The target is a C2 domain-containing protein from Euechinoidea.

Target sequence: MITGNLGRLLISLAYLPSLERLSCVILRAKDVKCEKGTNVSSLETYVKVTLMCGVDKVKSRKTAIIRGTDNPVYTESLCFVVPMSYIDETSLVIQLTQHAQLKKDKILGQVILGPYIYTQGSAISHWGKMLARREAAKQWHNLYL

Starting minibinder sequence: MMESYLELIAKFRGLSPKQRKAFIKALRKSKSKRLRFNAAVILDTYKKGNGGDFDFDEDLDDQ

The two are predicted to dock like this:
Amino acid sequence: MITGNLGRLLISLAYLPSLERLSCVILRAKDVKCEKGTNVSSLETYVKVTLMCGVDKVKSRKTAIIRGTDNPVYTESLCFVVPMSYIDETSLVIQLTQHAQLKKDKILGQVILGPYIYTQGSAISHWGKMLARREAAKQWHNLYL
Amino acid sequence: MMESYLELIAKFRGLSPKQRKAFIKALRKSKSKRLRFNAAVILDTYKKGNGGDFDFDEDLDDQ
Repeated sequence: MITGNLGRLLISLAYLPSLERLSCVILRAKDVKCEKGTNVSSLETYVKVTLMCGVDKVKSRKTAIIRGTDNPVYTESLCFVVPMSYIDETSLVIQLTQHAQLKKDKILGQVILGPYIYTQGSAISHWGKMLARREAAKQWHNLYL
Repeated sequence: MMESYLELIAKFRGLSPKQRKAFIKALRKSKSKRLRFNAAVILDTYKKGNGGDFDFDEDLDDQ
């Protein structure tokens, strides 16, 4: 229903078990759909990444705000400490968010990455590639709400 | 069908405000980890603090 044209987000994932480090690099977005009433020249966006353990929020991190484009380039690494014993219960809720000066920020689109128990489709394959590879796995994701 | 996030959010969006509260409440009490997880994400996504239109009573979310 709402999986159409909210834009796409390019994400790179890496997990380094020896360091217990989950790295989520937010590279850039494409064709972001602004909130009604916002023109692109005044658009301000950032990406919030929330680490989940089961149903619980553990930690959130945000990129810097990028202004004036619906094709923002963030190129920002957001890292989390995730012990190997918890990786099967770990997911990332990734929210592309419109910043507002005089009203509440608004989520424009999101993607959930993680194992099969919590996600589906291409998010599962991205998580699997992250776990199986020694190198970061980079993949585009369609944003949804 | 009802277990994927996309299927659940489509159903949630088609419900009235009262039905949305009941829907989320039921999912939060489910024995399914997937359904409880999906409920938590939907709640966060649509709450007024994130620019949404869903008013959920926090006092009821642990029951």

All structures and binding outcomes here are computed predictions, not laboratory measurements.

Q: How would you describe the impact of the binder substitution Leu6Ile on binding?

A: Negligible, the prediction suggests. In helix 1, either isomer rests against target Tyr144, and isoleucine trades target Thr3 for Gln120. The two similar hydrophobic side chains seem interchangeable here, and the starting design remains the parent sequence.

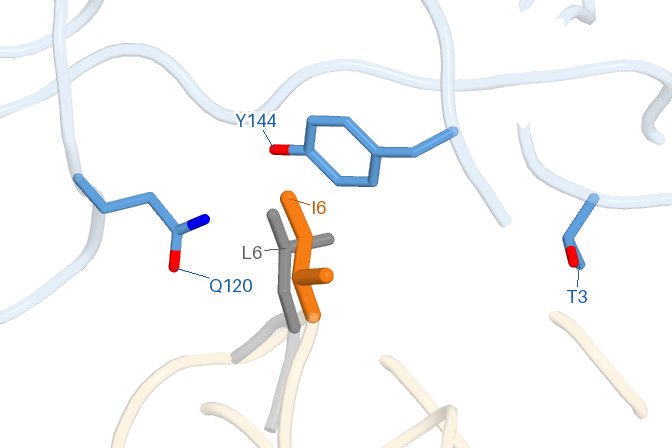
Leu6Ile, with the old side chain gray, the new one orange and target Thr3, Gln120 and Tyr144 blue. These views use one predicted model apiece and draw its polar contacts as dashes; the text counts only contacts that most of the models share.

Q: Does Asp44Leu improve complementarity at the interface with the target?

A: Yes, predicted binding improves. Aspartate in helix 3 makes a salt bridge with target Lys57 and a hydrogen bond to Gln95. Leucine gives up both to pack against Thr50 and Val93 on the target's strands, while binder Ala40 gains contact with target Val55. Covering this nonpolar patch probably repays the lost polar bonds. This mutant becomes the parent sequence.

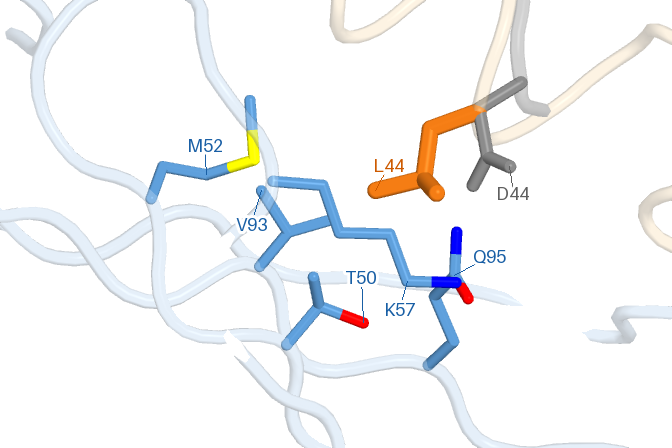
Asp44Leu beside target Thr50, Met52, Lys57, Val93 and Gln95.

Q: Would you rate Leu8Ser + Lys33Arg + Tyr46Phe as positive, negative, or null for affinity?

A: Strongly positive, as modelled. Arg33 in helix 3 keeps lysine's salt bridge to target Glu89 and its packing against Ile117. Binder position 8 has no lasting contact either way, and Phe46 loses tyrosine's hydrogen bond to the target's Leu145 backbone. Elsewhere, binder Ser4 gains a hydrogen bond to target Gln120, and binder Tyr5 bonds to the target's Ile112 backbone and meets Thr119. The benefit may be indirect, and no single substitution can take the credit. All three join the parent sequence.

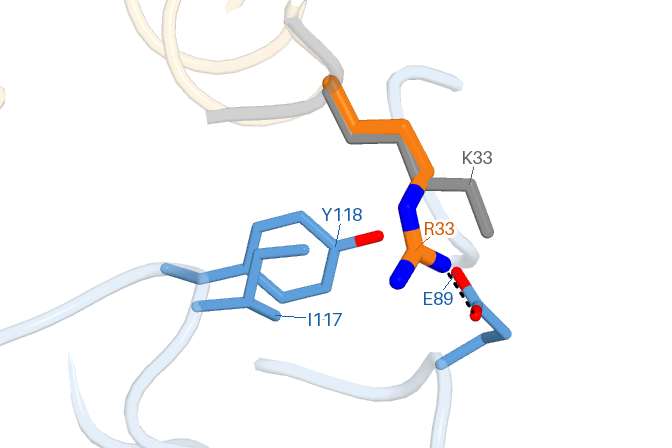
Lys33Arg with target Glu89, Ile117 and Tyr118.

Q: Does Gly52Ala weaken or strengthen this binder's grip on the target?

A: It greatly weakens the predicted grip. The backbone of Gly52, in the binder's tail, hydrogen-bonds to target Lys104, whereas alanine holds no stable contact. The loop may need a conformation that glycine adopts more easily, and Gly52 stays.

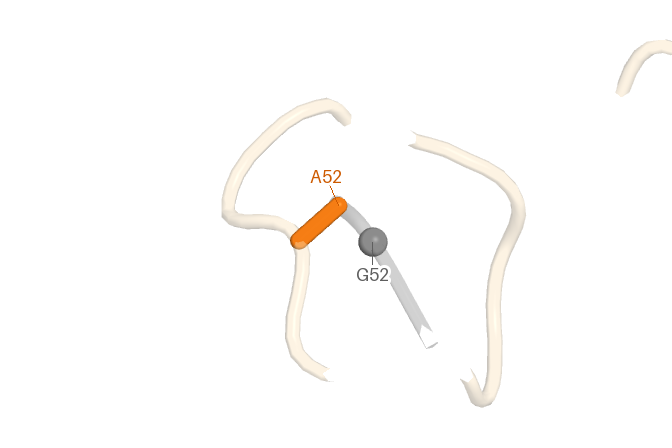
Gly52Ala, with no target residue near enough to draw.

Q: What impact does Leu6Ile + Arg13Phe + Gly51Ser have on binding?

A: A large negative one is predicted. In helix 1, Arg13's hydrogen bond to the target's Leu145 backbone gives way to phenylalanine packing against target Met1. Binder Ile6 still meets target Tyr144, and Ser51 in the binder's tail finds no partner. Since Leu6Ile is neutral in the starting design, suspicion falls on the other two. None is kept.

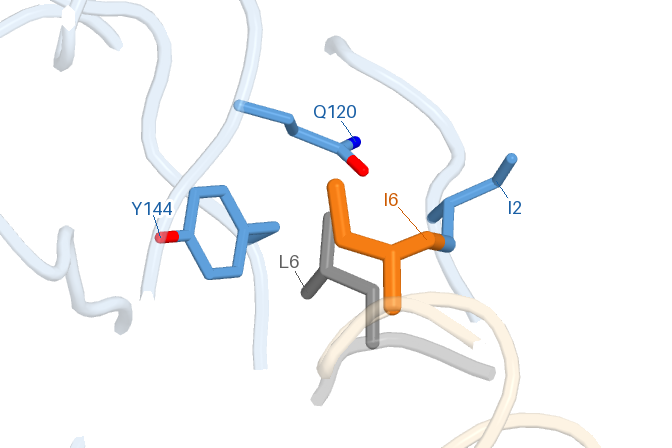
Leu6Ile near target Ile2, Gln120 and Tyr144.

Q: Does Ala22Lys improve the fit with the target?

A: No, computed binding is about the same. Neither residue engages the target from this helix 2 position, so the added charge presumably faces solvent. The parent sequence stands.

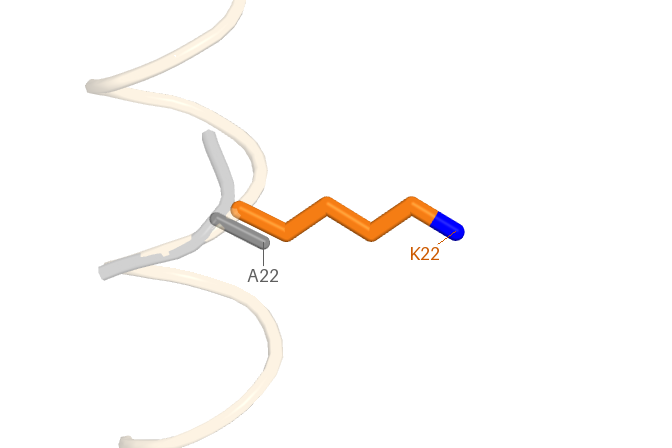
Ala22Lys, with no target residue within drawing range.

Q: Is Pro17Lys positive, negative, or null for affinity?

A: Most likely null, by prediction. This helix 2 site also lacks a regular target partner before and after, which may be why exchanging a rigid ring for a flexible, charged chain matters little. Pro17 stays.

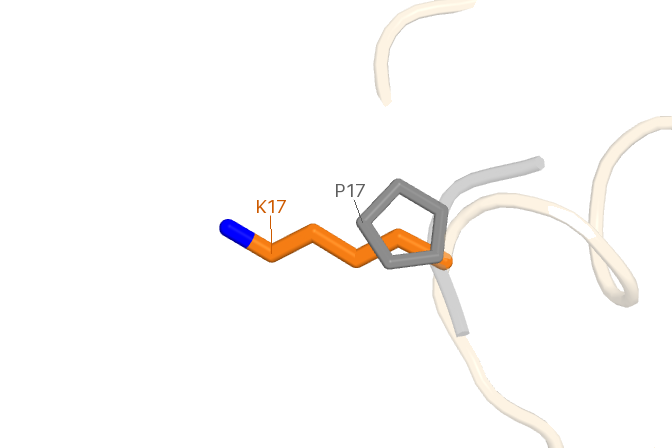
Pro17Lys, too distant for any target residue to appear.

Q: Could you advise whether Phe37His weakens or strengthens the grip?

A: Neither, the modelled grip is essentially unchanged. Phe37 in helix 3 nestles among target Met52, Ser91, Ile112 and Tyr118. Histidine keeps the Tyr118 packing and hydrogen-bonds to Ser91, while binder Arg33 gains a bond to Tyr118. These polar gains plausibly offset the lost hydrophobic contact. The parent sequence keeps phenylalanine.

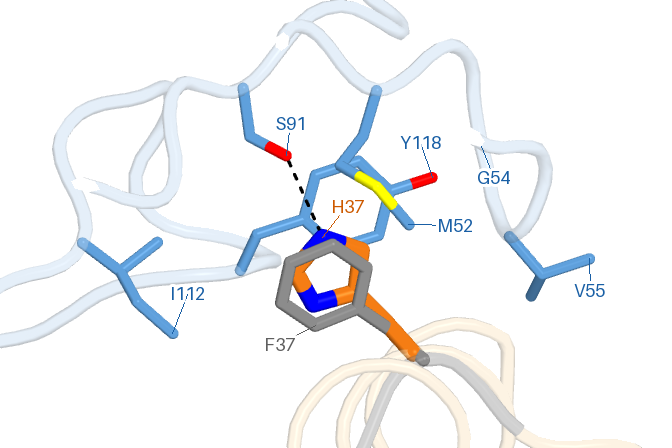
Phe37His among target Met52, Gly54, Val55, Ser91, Ile112 and Tyr118.

Q: How would you describe the impact of Leu6Met + Arg36Tyr + Thr45Leu?

A: Strongly negative for predicted binding. In the parent sequence, Leu6 lies against target Tyr144, while in helix 3 Arg36 grazes target Val55 and Thr45 hydrogen-bonds to target Gln110. Leucine lacks threonine's hydroxyl, but the mutant cannot be placed reliably, so the cause stays open. It is dropped.

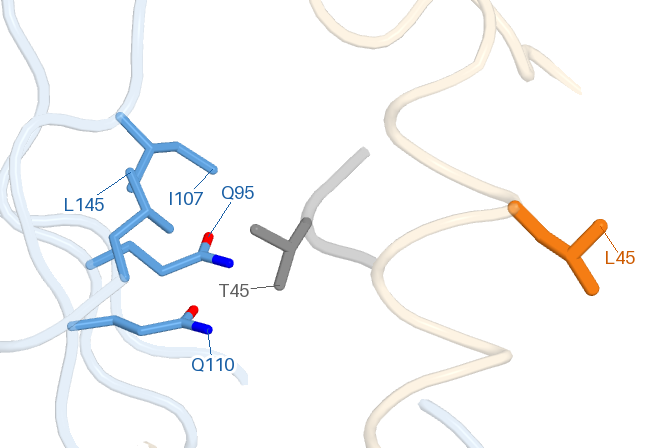
Thr45Leu overlaid on the parent sequence's pose, with target Gln95, Ile107, Gln110 and Leu145.

Q: Does Phe37Lys improve complementarity?

A: No, predicted binding worsens sharply, and the binder's position becomes uncertain. Lysine probably suits the largely hydrophobic site around target Met52, Ile112 and Tyr118 poorly: unlike the tolerated histidine, it has no flat ring and carries a full charge. Phe37 stays.

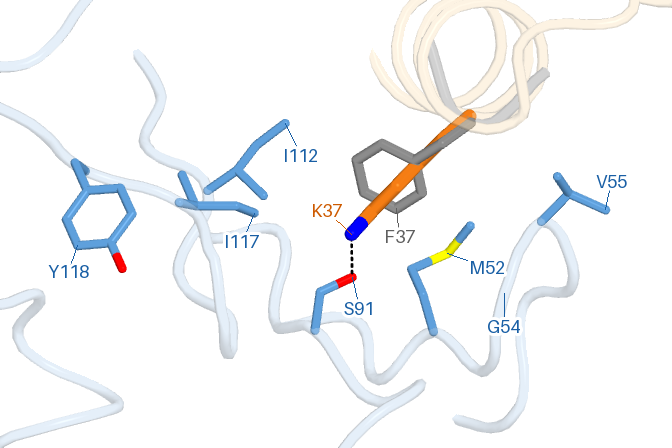
Phe37Lys with target Met52, Gly54, Val55, Ser91, Ile112, Ile117 and Tyr118.

Q: How would you rate Ile9Arg + Phe37Tyr + Thr45Gly for affinity?

A: Heavily negative, as computed. The substitutions put a charge near target Leu145, add a hydroxyl to the binder's ring at 37, and replace target Gln110's bonding partner with a poor helix former. Without a trustworthy model of the complex, any of these could be responsible. None is carried forward.

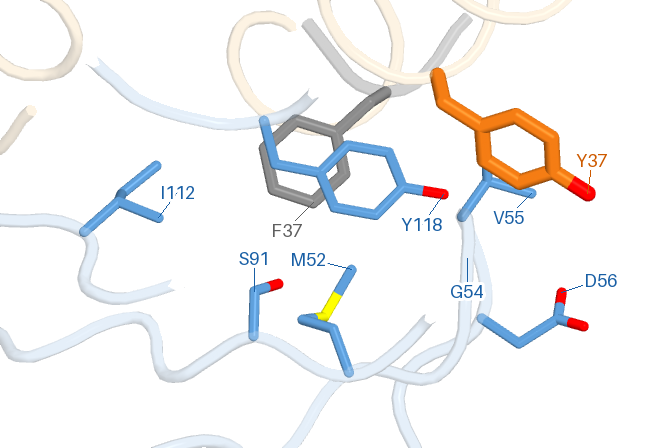
Phe37Tyr overlaid on the parent sequence's pose, near target Met52, Ser91, Ile112 and Tyr118.

Q: Does Ala10Gln + Phe37Trp + Gly51Asn loosen or tighten the grip?

A: It loosens the predicted grip greatly. Binder Trp37 hydrogen-bonds to target Ser91 but leaves Met52, binder Asn51 bonds to the target's Ile107 backbone, and binder Gln10 finds no partner. Meanwhile, binder Ser4 and Tyr5 lose their bonds to target Gln120 and Ile112, perhaps outweighing the gains. The parent sequence stands.

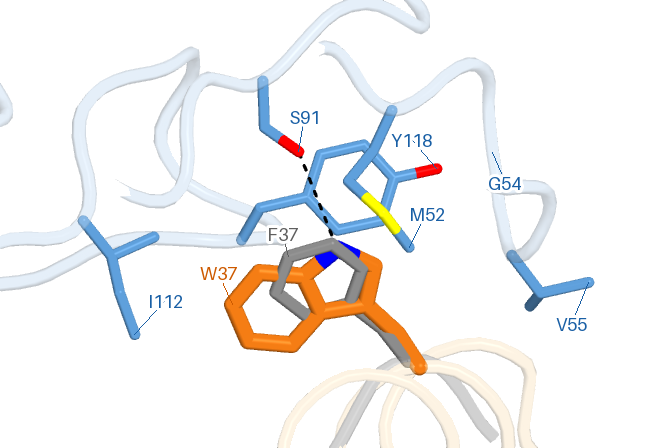
Phe37Trp beside target Met52, Ser91, Ile112 and Tyr118.

Q: What is the impact of Leu6Val + Arg34Ala + Phe37Leu on binding?

A: Very negative, in the prediction. Arg34 in helix 3 hydrogen-bonds to the backbone of target loop residues Tyr116, Ile117 and Thr119, which alanine's methyl group cannot do. Binder Leu37 retains only target Met52 and Tyr118, though binder Val6 still reaches target Tyr144. The salt bridge to target Glu89 also disappears. These losses probably add up, and the mutant is set aside.

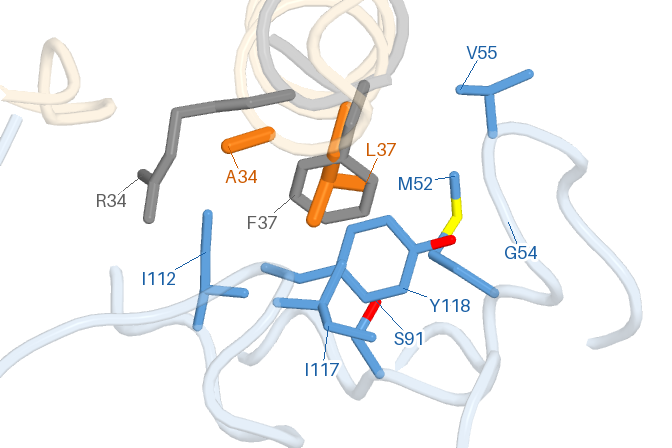
Phe37Leu + Arg34Ala with target Met52, Ser91, Ile112, Ile117 and Tyr118.

Q: Does Ile9Asn make the interface more complementary?

A: No, modelled binding worsens. Ile9 in helix 1 only brushes target Gln110 and Leu145. Asparagine bonds to the Leu145 backbone, but binder Arg13 loses its own bond there, and binder Tyr5 loses its bond to target Ile112. The new hydrogen bond seems to come at the expense of existing ones, and Ile9 stays.

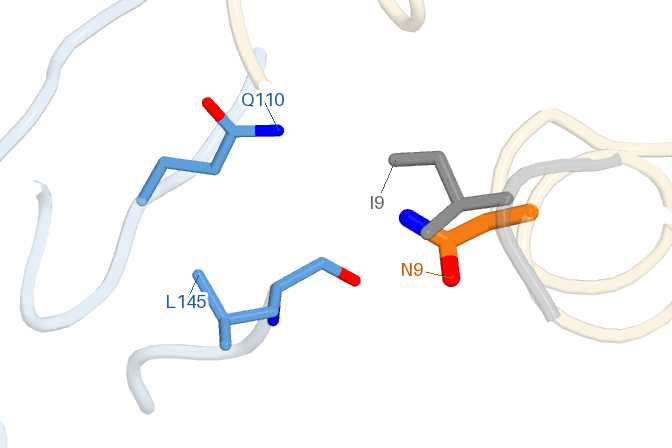
Ile9Asn next to target Gln110 and Leu145.

Q: Is Arg34Gln + Phe37Tyr + Gly51Leu positive, negative, or null for affinity?

A: Strongly negative, by prediction. Binder Gln34 merely skims target Tyr116, losing arginine's backbone bonds. Binder Tyr37 bonds to target Ser91 but leaves Met52 and Tyr118, and binder Leu51 makes no lasting contact. The binder shifts on the target, possibly because helix 3 is less well anchored. Nothing is kept.

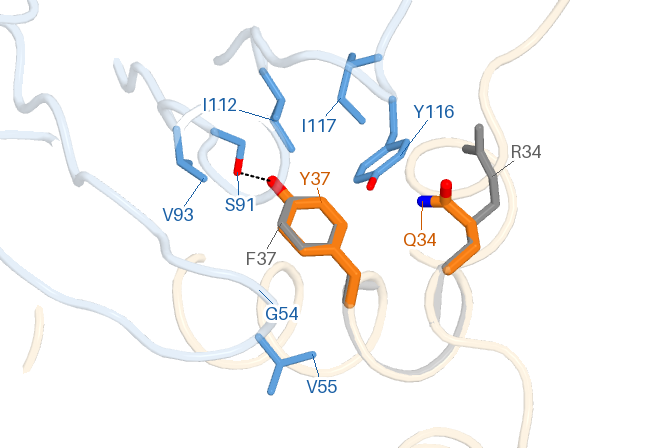
Phe37Tyr + Arg34Gln near target Ser91, Ile112, Tyr116 and Ile117.

Q: Could you tell me whether Ala10Leu weakens or strengthens the grip?

A: It weakens the computed grip severely. Ala10 in helix 1 has no persistent target contact and the mutant has no dependable placement, so contacts do not explain this. A bulkier side chain might crowd the binder's fold or the target's N-terminus. Alanine stays.

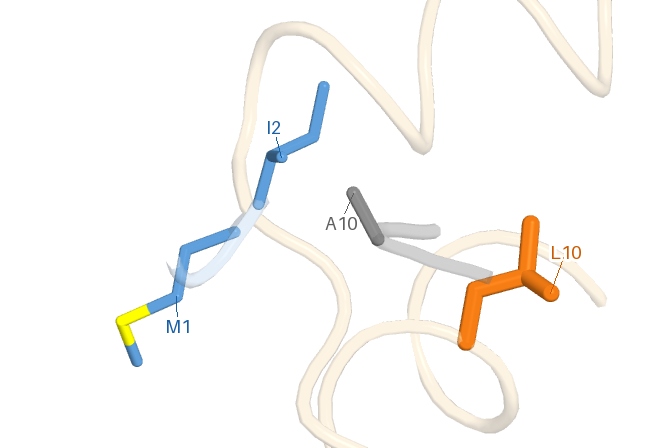
Ala10Leu overlaid on the parent sequence's pose, with target Met1 and Ile2.

Q: How does Leu6Gln + Ala10Ser + Arg33Gln affect binding?

A: Negatively, the prediction suggests. Binder Gln33 bonds to and packs against target Tyr118, giving up Ile117 and the Glu89 salt bridge. Binder Gln6 still meets target Tyr144, and binder Ser10 has no partner. The lost charge pair is a plausible cause, though it is not tested alone. The parent sequence stands.

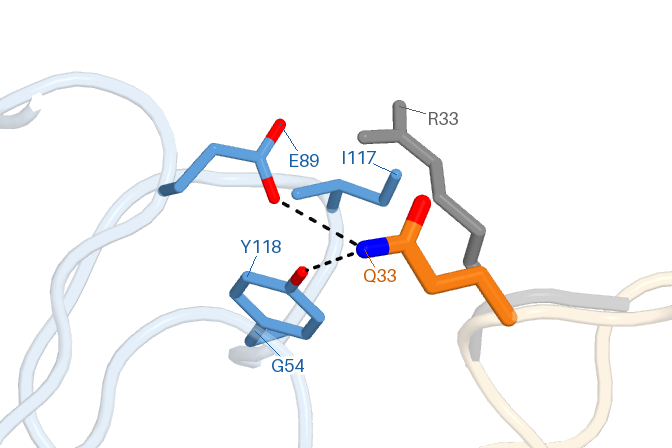
Arg33Gln with target Gly54, Glu89, Ile117 and Tyr118.

Q: Does Arg33Tyr + Arg34Lys + Phe37Glu improve complementarity with the target?

A: No, predicted binding is far worse, and no reliable complex emerges. The mutant removes the charge paired with target Glu89, replaces the arginine holding the target's loop backbone, and brings an acid to a hydrophobic site. Each could contribute, and none is kept.

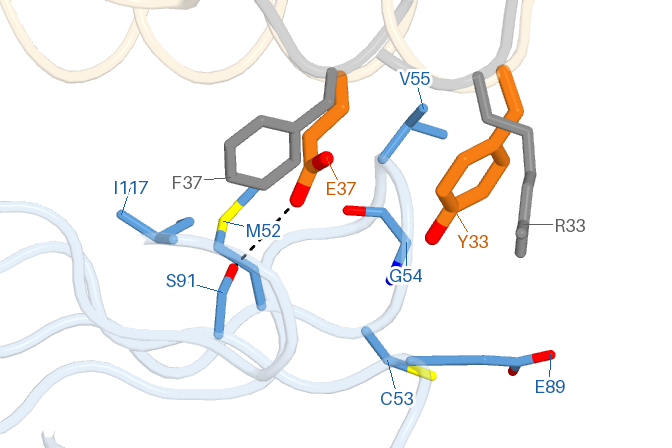
Phe37Glu + Arg33Tyr near target Met52, Val55, Glu89, Ser91 and Ile117.

The best design overall carries Leu8Ser + Lys33Arg + Asp44Leu + Tyr46Phe. It is predicted to bind far better than the start, with a confidently modelled interface.

Final sequence: MMESYLESIAKFRGLSPKQRKAFIKALRKSKSRRLRFNAAVILLTFKKGNGGDFDFDEDLDDQ

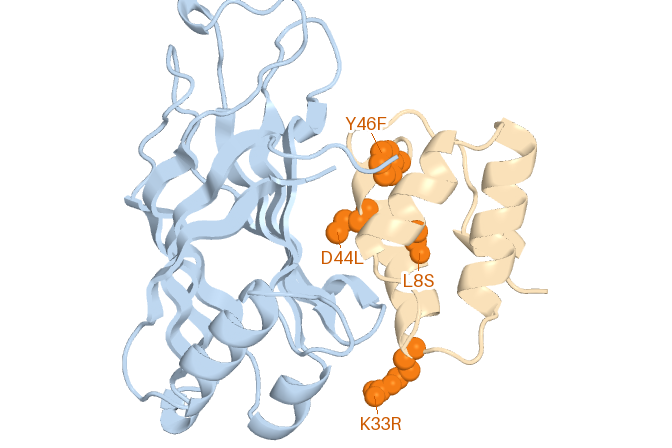
The final complex, with the target pale blue, the binder pale orange and side chains that differ from the start as orange spheres.

The predictions favor a binder whose helix 3 lays hydrophobic side chains across the target's strands: leucine rather than aspartate at 44 for target Thr50 and Val93, valine at 41 for target Ile112, and a compact aromatic ring at 37, phenylalanine or histidine, for target Ser91 and Tyr118. Around these, they favor a positive charge at binder position 33 for target Glu89, arginine at 34 for the target's loop backbone, and threonine at 45 for target Gln110.

Near the binder's ends, the favored arrangement has Ser4 bonding to target Gln120, Leu6 against target Tyr144, Arg13 bonding to target Leu145, and Gly52 and Asp53 holding target Lys104. Binder Tyr5 sits against target Ile112 and Thr119, and every poorer mutant that can be placed loses that Thr119 contact.

In the binder, the predictions argue against lysine at 37, leucine at 10, asparagine at 9 and alanine at 52. Replacing Arg34 or Thr45 also looks risky, although that evidence comes only from combined substitutions.